# Side chain changes in a minibinder against a DUF3006 protein

The target is a DUF3006 family protein from Clostridia, or possibly one domain of it. The site spans strands, loops and a helix, mixing many acidic side chains with a few hydrophobic ones.

Target sequence: MIYTVKRIEEDLDFGCEERPKGMPVMAIVTLMDSSGEEIRIKAEDAMLYECNINEGDKVCLDANNKLEKVK

Starting binder sequence: SEKEARAQYERAQELLADIKYFYKKRADKYSEEEVERYIKEKEKILGELIDAKLKQLKKRIGRLLNELREKVEEMKKAKNQ

Co-folded model of the target and the binder:
Amino acid sequence: MIYTVKRIEEDLDFGCEERPKGMPVMAIVTLMDSSGEEIRIKAEDAMLYECNINEGDKVCLDANNKLEKVK
Amino acid sequence: SEKEARAQYERAQELLADIKYFYKKRADKYSEEEVERYIKEKEKILGELIDAKLKQLKKRIGRLLNELREKVEEMKKAKNQ
Repeated sequence: MIYTVKRIEEDLDFGCEERPKGMPVMAIVTLMDSSGEEIRIKAEDAMLYECNINEGDKVCLDANNKLEKVK
Repeated sequence: SEKEARAQYERAQELLADIKYFYKKRADKYSEEEVERYIKEKEKILGELIDAKLKQLKKRIGRLLNELREKVEEMKKAKNQ
């Protein structure tokens, strides 16, 4: 199934008083299908950067629920 | 070069992580003036990030800084009540 990246937001759900060291920075990605239904997933920010995934891009989820850029 | 682009990404990622932490855990512990000073400092660093690949990340950082400015305005409003 092909989704459009509607929004990339910050994952603000952390409980530590100090910033966690060594943990990957996570983003919350809102995906929208052709019917307008939305799902939200967590993705590593580094992966979004390396794959050049931005708002408005078309993506799919592989068998491991990992984002892949389409087209 | 790719080394320079990666270094700017890492700087942007650190900036983002710092602002997220400040917004969530620290901002309510400071005066509105101190938070405004923090915002100005981070906006300066954000302006130094010029790599085109960082456009989306800079947009996200900018949105967080705008949320902090809204928080400052709420602090001023509550103070005047």

The 81-residue binder meets the site with its first and third helices, and every change is made in the binder. All structures and binding effects here are computed predictions, not measurements.

## 1. Lys20 and Lys25

Arginine in place of Lys20, with phenylalanine in place of Lys25, yields a binder predicted to grip the target more firmly than the starting design.

Lys25 touches only target Phe14, while the new ring lies along the loop from Phe14 to Glu17. Arg20 keeps a hydrogen bond to the target's Asp11 backbone, though not to Met26, and binder Lys24 gains bonds to the target backbone. Broader coverage of the loop may explain the gain. Both changes carry forward.

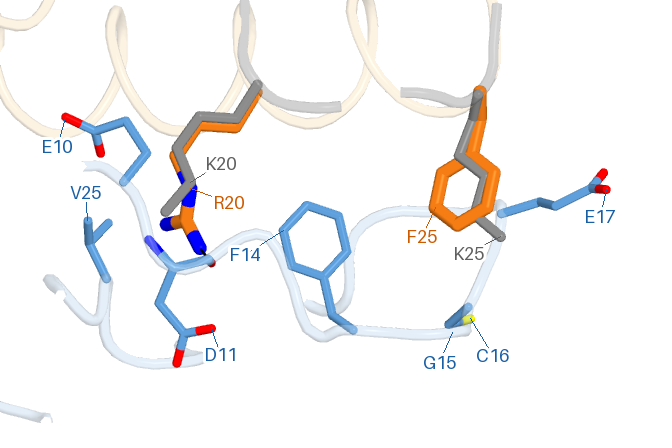
Arginine in place of Lys20 and phenylalanine in place of Lys25 near target Asp11 and Phe14 to Glu17, with old side chains gray, new ones orange and target residues blue. Throughout, dashed lines are the polar contacts of just the one model drawn; the discussion ignores those that don't recur across predictions.

## 2. Tyr9 and Leu57

With phenylalanine in place of Tyr9 and arginine in place of Leu57, predicted affinity is higher than that of the best design so far.

Leu57 only grazes target Asp45. Arg57 forms a salt bridge with it, hydrogen bonds to its backbone and rests against target Tyr49. Phe9 gives up the tyrosine's hydrogen bonds but sits against target Ala46 and Tyr49. The new charge pair is a plausible cause, though neither change is tested alone. Both are kept.

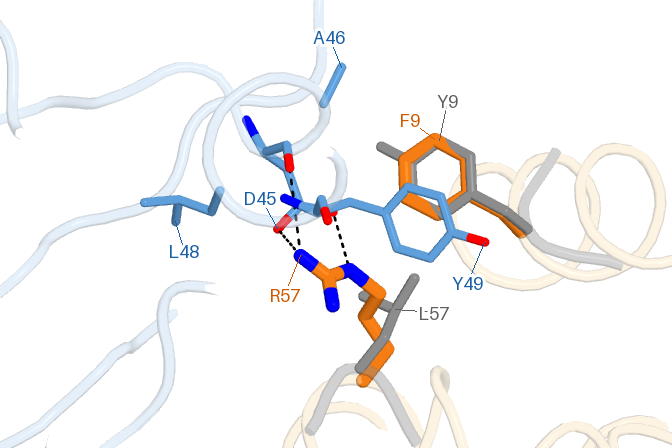
Phenylalanine in place of Tyr9 and arginine in place of Leu57, near target Asp45, Ala46 and Tyr49.

## 3. Gln13 and Phe25

When the best design so far takes serine in place of Gln13 and valine in place of Phe25, modelled binding is essentially unchanged.

Ser13 loses the hydrogen bond to target Asp45, and Val25 retains only target Phe14 as a partner. The contacts don't explain why these losses cost so little. Neither change is kept.

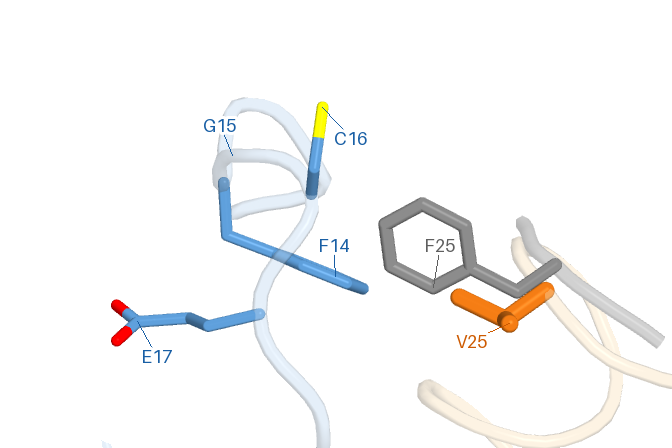
Valine in place of Phe25, beside target Phe14 to Glu17.

## 4. Tyr21 and Arg60

Lysine in place of Tyr21, with tyrosine in place of Arg60, gives a binder expected to hold far less firmly than the best design so far.

Tyr21 hydrogen bonds to the backbone of target Glu17 and Glu18, while Arg60 forms salt bridges with target Glu10 and Asp45. The variant cannot be placed reliably, so its contacts are unknown. Removing a positive charge between two acids is probably costly.

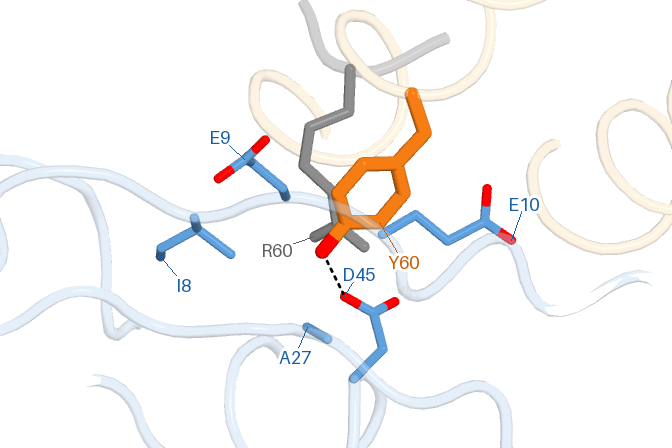
Tyrosine in place of Arg60, near target Ile8, Glu10 and Asp45.

## 5. Lys53 and Leu54

With threonine in place of Lys53 and phenylalanine in place of Leu54, computed affinity is far lower than that of the best design so far.

Lys53 leans on target Tyr49, which Leu54 only brushes. No trustworthy complex emerges for the variant. Threonine suits helices poorly and phenylalanine may crowd this spot, but both explanations are guesses.

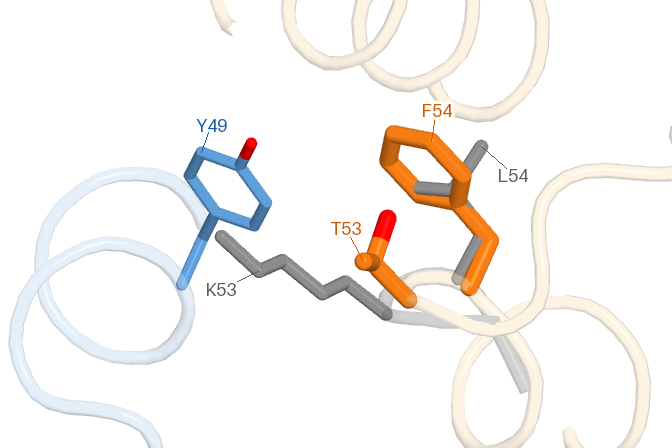
Threonine in place of Lys53 and phenylalanine in place of Leu54, beside target Tyr49.

## 6. Arg26 and Leu54

When leucine goes in place of Arg26 and phenylalanine in place of Leu54, predicted binding is greatly weakened.

In the best design so far, Arg26 scarcely reaches target Glu17, and Leu54 scarcely reaches target Tyr49. Such light contacts don't explain the drop, and the variant's placement is uncertain. The recurring Phe54 is a suspect, as is losing positive charge near an acidic loop.

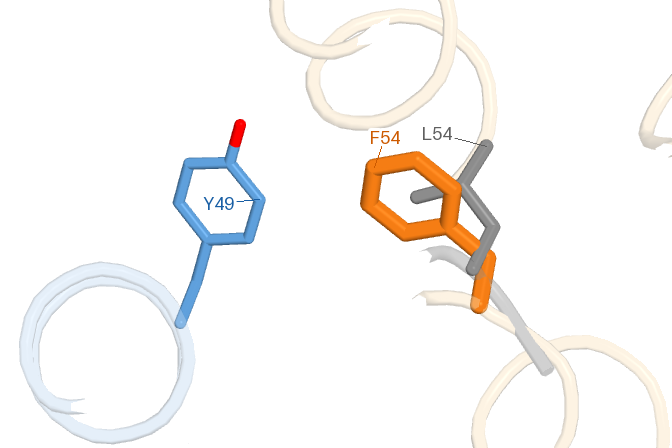
Phenylalanine in place of Leu54, beside target Tyr49.

## 7. Leu54 and Arg60

Phenylalanine in place of Leu54, with histidine in place of Arg60, yields a far looser predicted grip than the best design so far.

There is no dependable bound structure to inspect. Histidine is shorter than arginine and mostly neutral, so it is unlikely to bridge target Glu10 and Asp45. With Phe54 also present, the blame cannot be assigned.

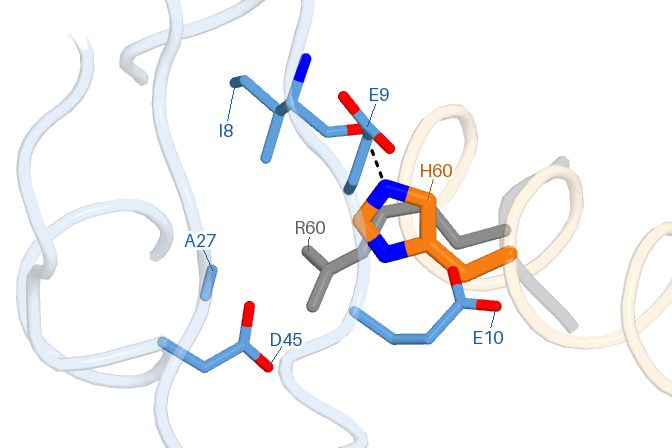
Histidine in place of Arg60, near target Ile8, Glu10 and Asp45.

## 8. Phe25 and Arg57

The variant with valine in place of Phe25 and leucine in place of Arg57 has much lower expected affinity than the best design so far.

Its position on the target is unresolved, but leucine cannot keep Arg57's salt bridge with target Asp45. Since Val25 is tolerated in variant 3 on this same background, losing the arginine seems the likelier cause.

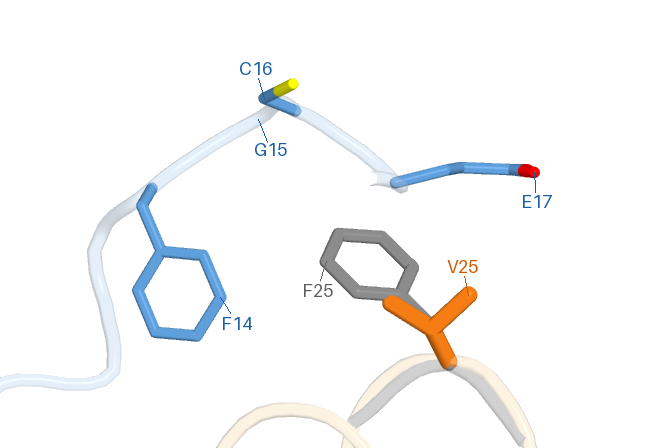
Valine in place of Phe25 near target Phe14 to Glu17, with the variant laid onto the earlier design's pose.

## 9. Tyr21 and Arg60

When the best design so far receives glutamine in place of Tyr21 and leucine in place of Arg60, computed binding weakens sharply.

No convincing arrangement is found. Leucine offers nothing to the charges of target Glu10 and Asp45. Aromatic and aliphatic replacements for Arg60 now both accompany large losses, suggesting that its charge and reach matter, although each comes with a second change.

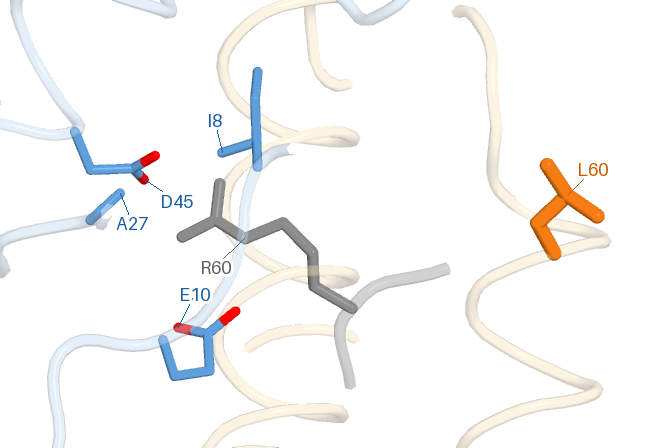
Leucine in place of Arg60 near target Ile8, Glu10 and Asp45, superimposed on the earlier design's pose.

## 10. Gln13 and Arg57

Phenylalanine in place of Gln13, with histidine in place of Arg57, produces a binder predicted to grip far less firmly than the best design so far.

Both original residues engage target Asp45, Gln13 through a hydrogen bond and Arg57 through a salt bridge and a backbone bond. The new contacts cannot be read reliably, but that acid probably loses good partners.

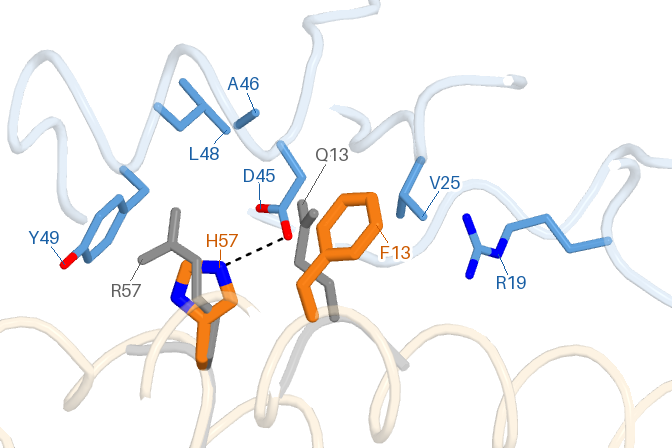
Phenylalanine in place of Gln13 and histidine in place of Arg57, near target Val25, Asp45 and Tyr49.

## 11. Gln13 and Arg20

With histidine in place of Gln13 and leucine in place of Arg20, modelled affinity is lower than that of the best design so far.

His13 still touches target Val25 but makes no bond to Asp45. Leu20 nestles against target Glu10, Leu12 and Phe14 without arginine's bonds to the Asp11 and Met26 backbone. Binder Gln56 also loses its hydrogen bonds. Some packing is gained elsewhere, apparently too little to repay the polar losses.

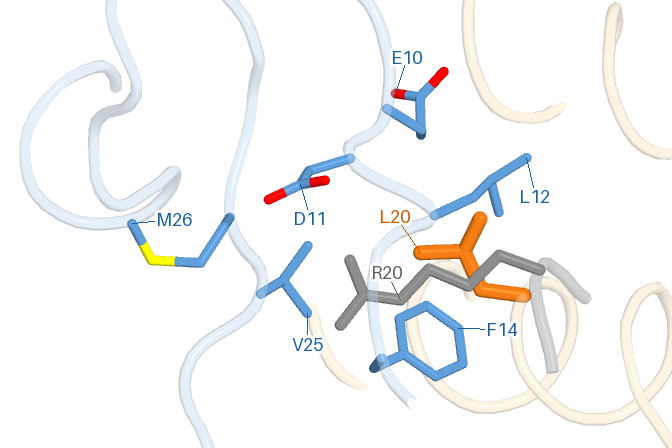
Leucine in place of Arg20, near target Glu10, Asp11, Leu12 and Met26.

## 12. Arg20 and Tyr21

When histidine goes in place of Arg20 and serine in place of Tyr21, predicted binding improves over the best design so far.

His20 preserves the bond to the target's Asp11 backbone and lies against Glu10. Ser21 trades tyrosine's packing and backbone bonds for a hydrogen bond to target Glu18. Binder Lys24 shifts a backbone bond from target Leu12 to Asp11, while binder Glu14 loses its salt bridge with target Arg19. Smaller polar residues may seat the helix better, though the contacts leave this open. Both changes carry forward.

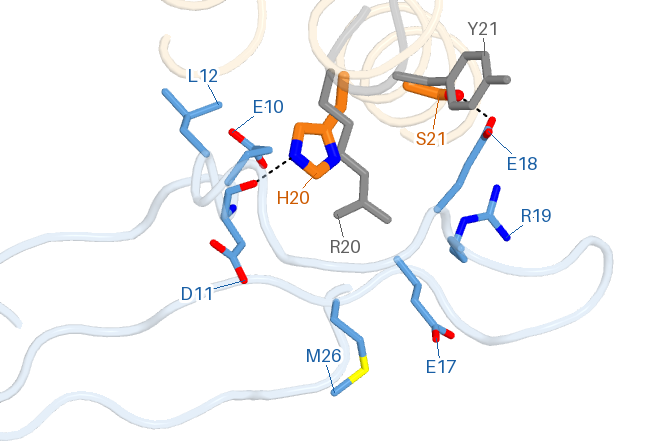
Histidine in place of Arg20 and serine in place of Tyr21, near target Glu10, Asp11 and Glu18.

## 13. Gln13 and Phe25

Serine in place of Gln13, with valine in place of Phe25, now yields a binder expected to grip far less firmly than the best design so far.

Ser13 loses the bond to target Asp45, and Val25 merely skims the loop where Phe25 rests on target Glu17 and Glu18. Binder Ser21, Tyr23 and Lys24 lose contacts too. The same pair is harmless in variant 3, perhaps because Tyr21 is still there to hold the loop.

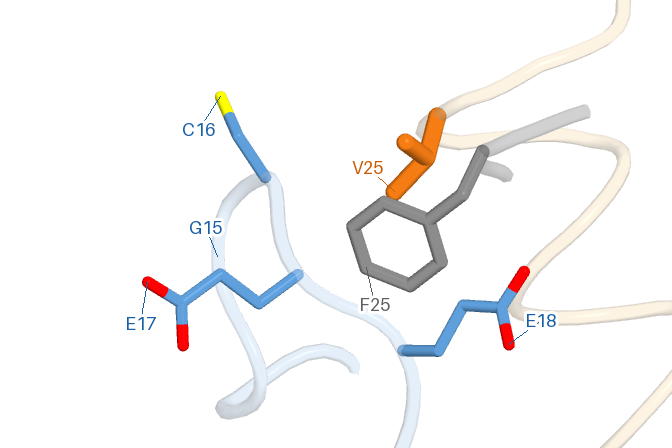
Valine in place of Phe25, beside target Gly15 to Glu18.

## 14. Lys53

With asparagine in place of Lys53, predicted affinity falls far below that of the best design so far.

Either side chain only grazes target Tyr49, so local contacts don't explain this. Farther away, binder His20 and Lys24 lose their bonds to the target's Asp11 backbone. Reduced positive charge or a less stable helix might be responsible, and either would also fit threonine in variant 5.

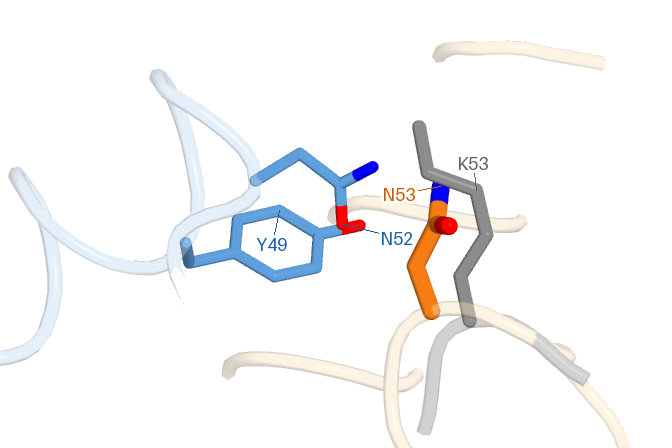
Asparagine in place of Lys53, near target Tyr49 and Asn52.

## 15. Gln56 and Arg57

When the best design so far takes methionine in place of Gln56 and phenylalanine in place of Arg57, modelled binding is much weaker.

Gln56 hydrogen bonds to target Asn54 and the Ile53 backbone, and Arg57 pairs with target Asp45. The variant's geometry is uncertain, but neither nonpolar side chain could reproduce those bonds, which likely explains the loss.

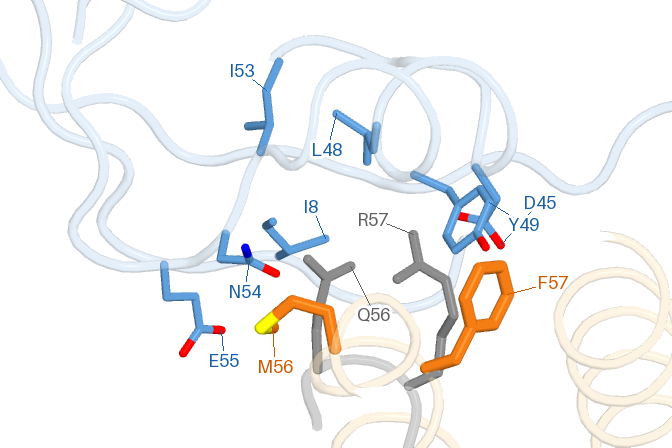
Methionine in place of Gln56 and phenylalanine in place of Arg57, near target Asp45, Tyr49, Ile53 and Asn54.

## 16. Ala27

Valine in place of Ala27 gives a binder predicted to hold about as firmly as the best design so far.

Neither residue makes lasting contact with the target, which fits the outcome. Binder Phe25 picks up target Cys16 without evident benefit, and alanine stays.

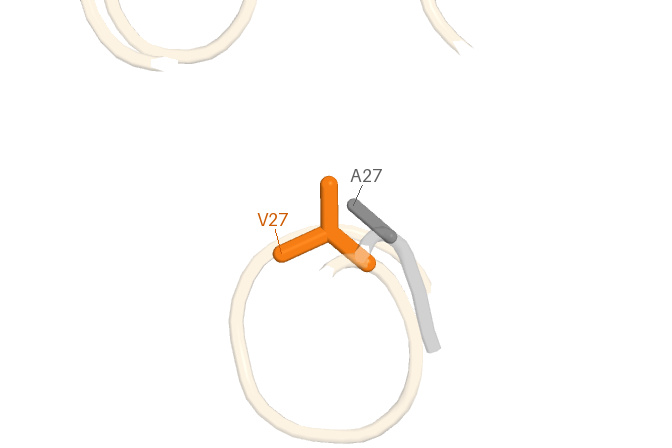
Valine in place of Ala27, with no target residue close enough to draw.

## 17. Phe25 and Arg57

With histidine in place of Phe25 and leucine in place of Arg57, computed affinity is far lower than that of the best design so far.

The variant has no reliable placement. Histidine may reproduce Phe25's packing against target Glu17 and Glu18 poorly, but the lost salt bridge to target Asp45 is the feature shared with variants 8, 10 and 15.

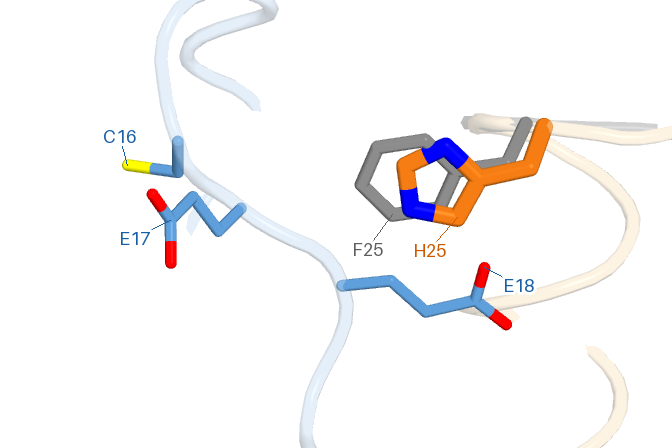
Histidine in place of Phe25 near target Cys16 to Glu18, overlaid on the earlier design's pose.

## 18. Lys24

When methionine goes in place of Lys24 in the best design so far, predicted binding improves.

Lys24 bonds to the backbone of target Asp11 and Asp13 and touches Leu12 and Phe14. Met24 keeps only target Leu12, while binder Phe25 gains target Cys16. Despite the lost bonds, a nonpolar side chain may suit this leucine better, avoiding the cost of stripping water from a charge. The change is kept.

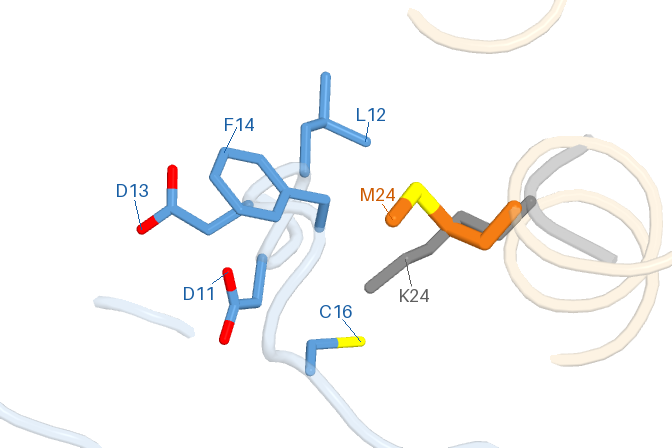
Methionine in place of Lys24, near target Asp11 to Phe14 and Cys16.

## The final design and what the target wants

Variant 18 is the best overall, with far better predicted binding than the start. It carries the new residues Phe9, His20, Ser21, Met24, Phe25 and Arg57.

Final binder sequence: SEKEARAQFERAQELLADIHSFYMFRADKYSEEEVERYIKEKEKILGELIDAKLKQRKKRIGRLLNELREKVEEMKKAKNQ

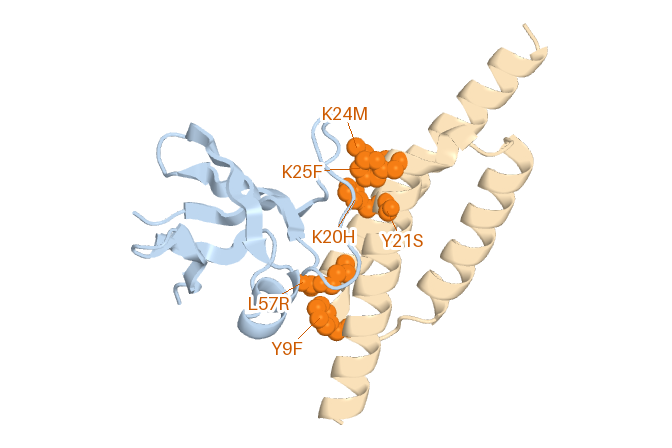
The final complex, with the target pale blue, the binder pale orange and side chains that differ from the start as orange spheres.

On the binder's third helix, the predictions favor long, positive side chains: Arg57 facing target Asp45, and Arg60 bridging target Glu10 and Asp45. Polar Gln56 adds hydrogen bonds beside them. Binder Lys59 and Arg63 pair with target Glu55, though neither is varied.

On the first helix, they favor hydrogen bonding from Gln13, His20 and Ser21 to target Asp45, the Asp11 backbone and Glu18, respectively. Hydrophobic residues flank these, with Phe9 on target Ala46 and Tyr49, Met24 on target Leu12, and Phe25 along target Cys16 to Glu18.

The predictions argue against replacing Arg57 or Arg60, putting phenylalanine at binder position 54, or shrinking Gln13 and Phe25 together once His20 and Ser21 are present. They also favor keeping Lys53 despite its light contact. Only the preferences at binder positions 24 and 53 rest on single changes, so treat the others as inferences from pairs.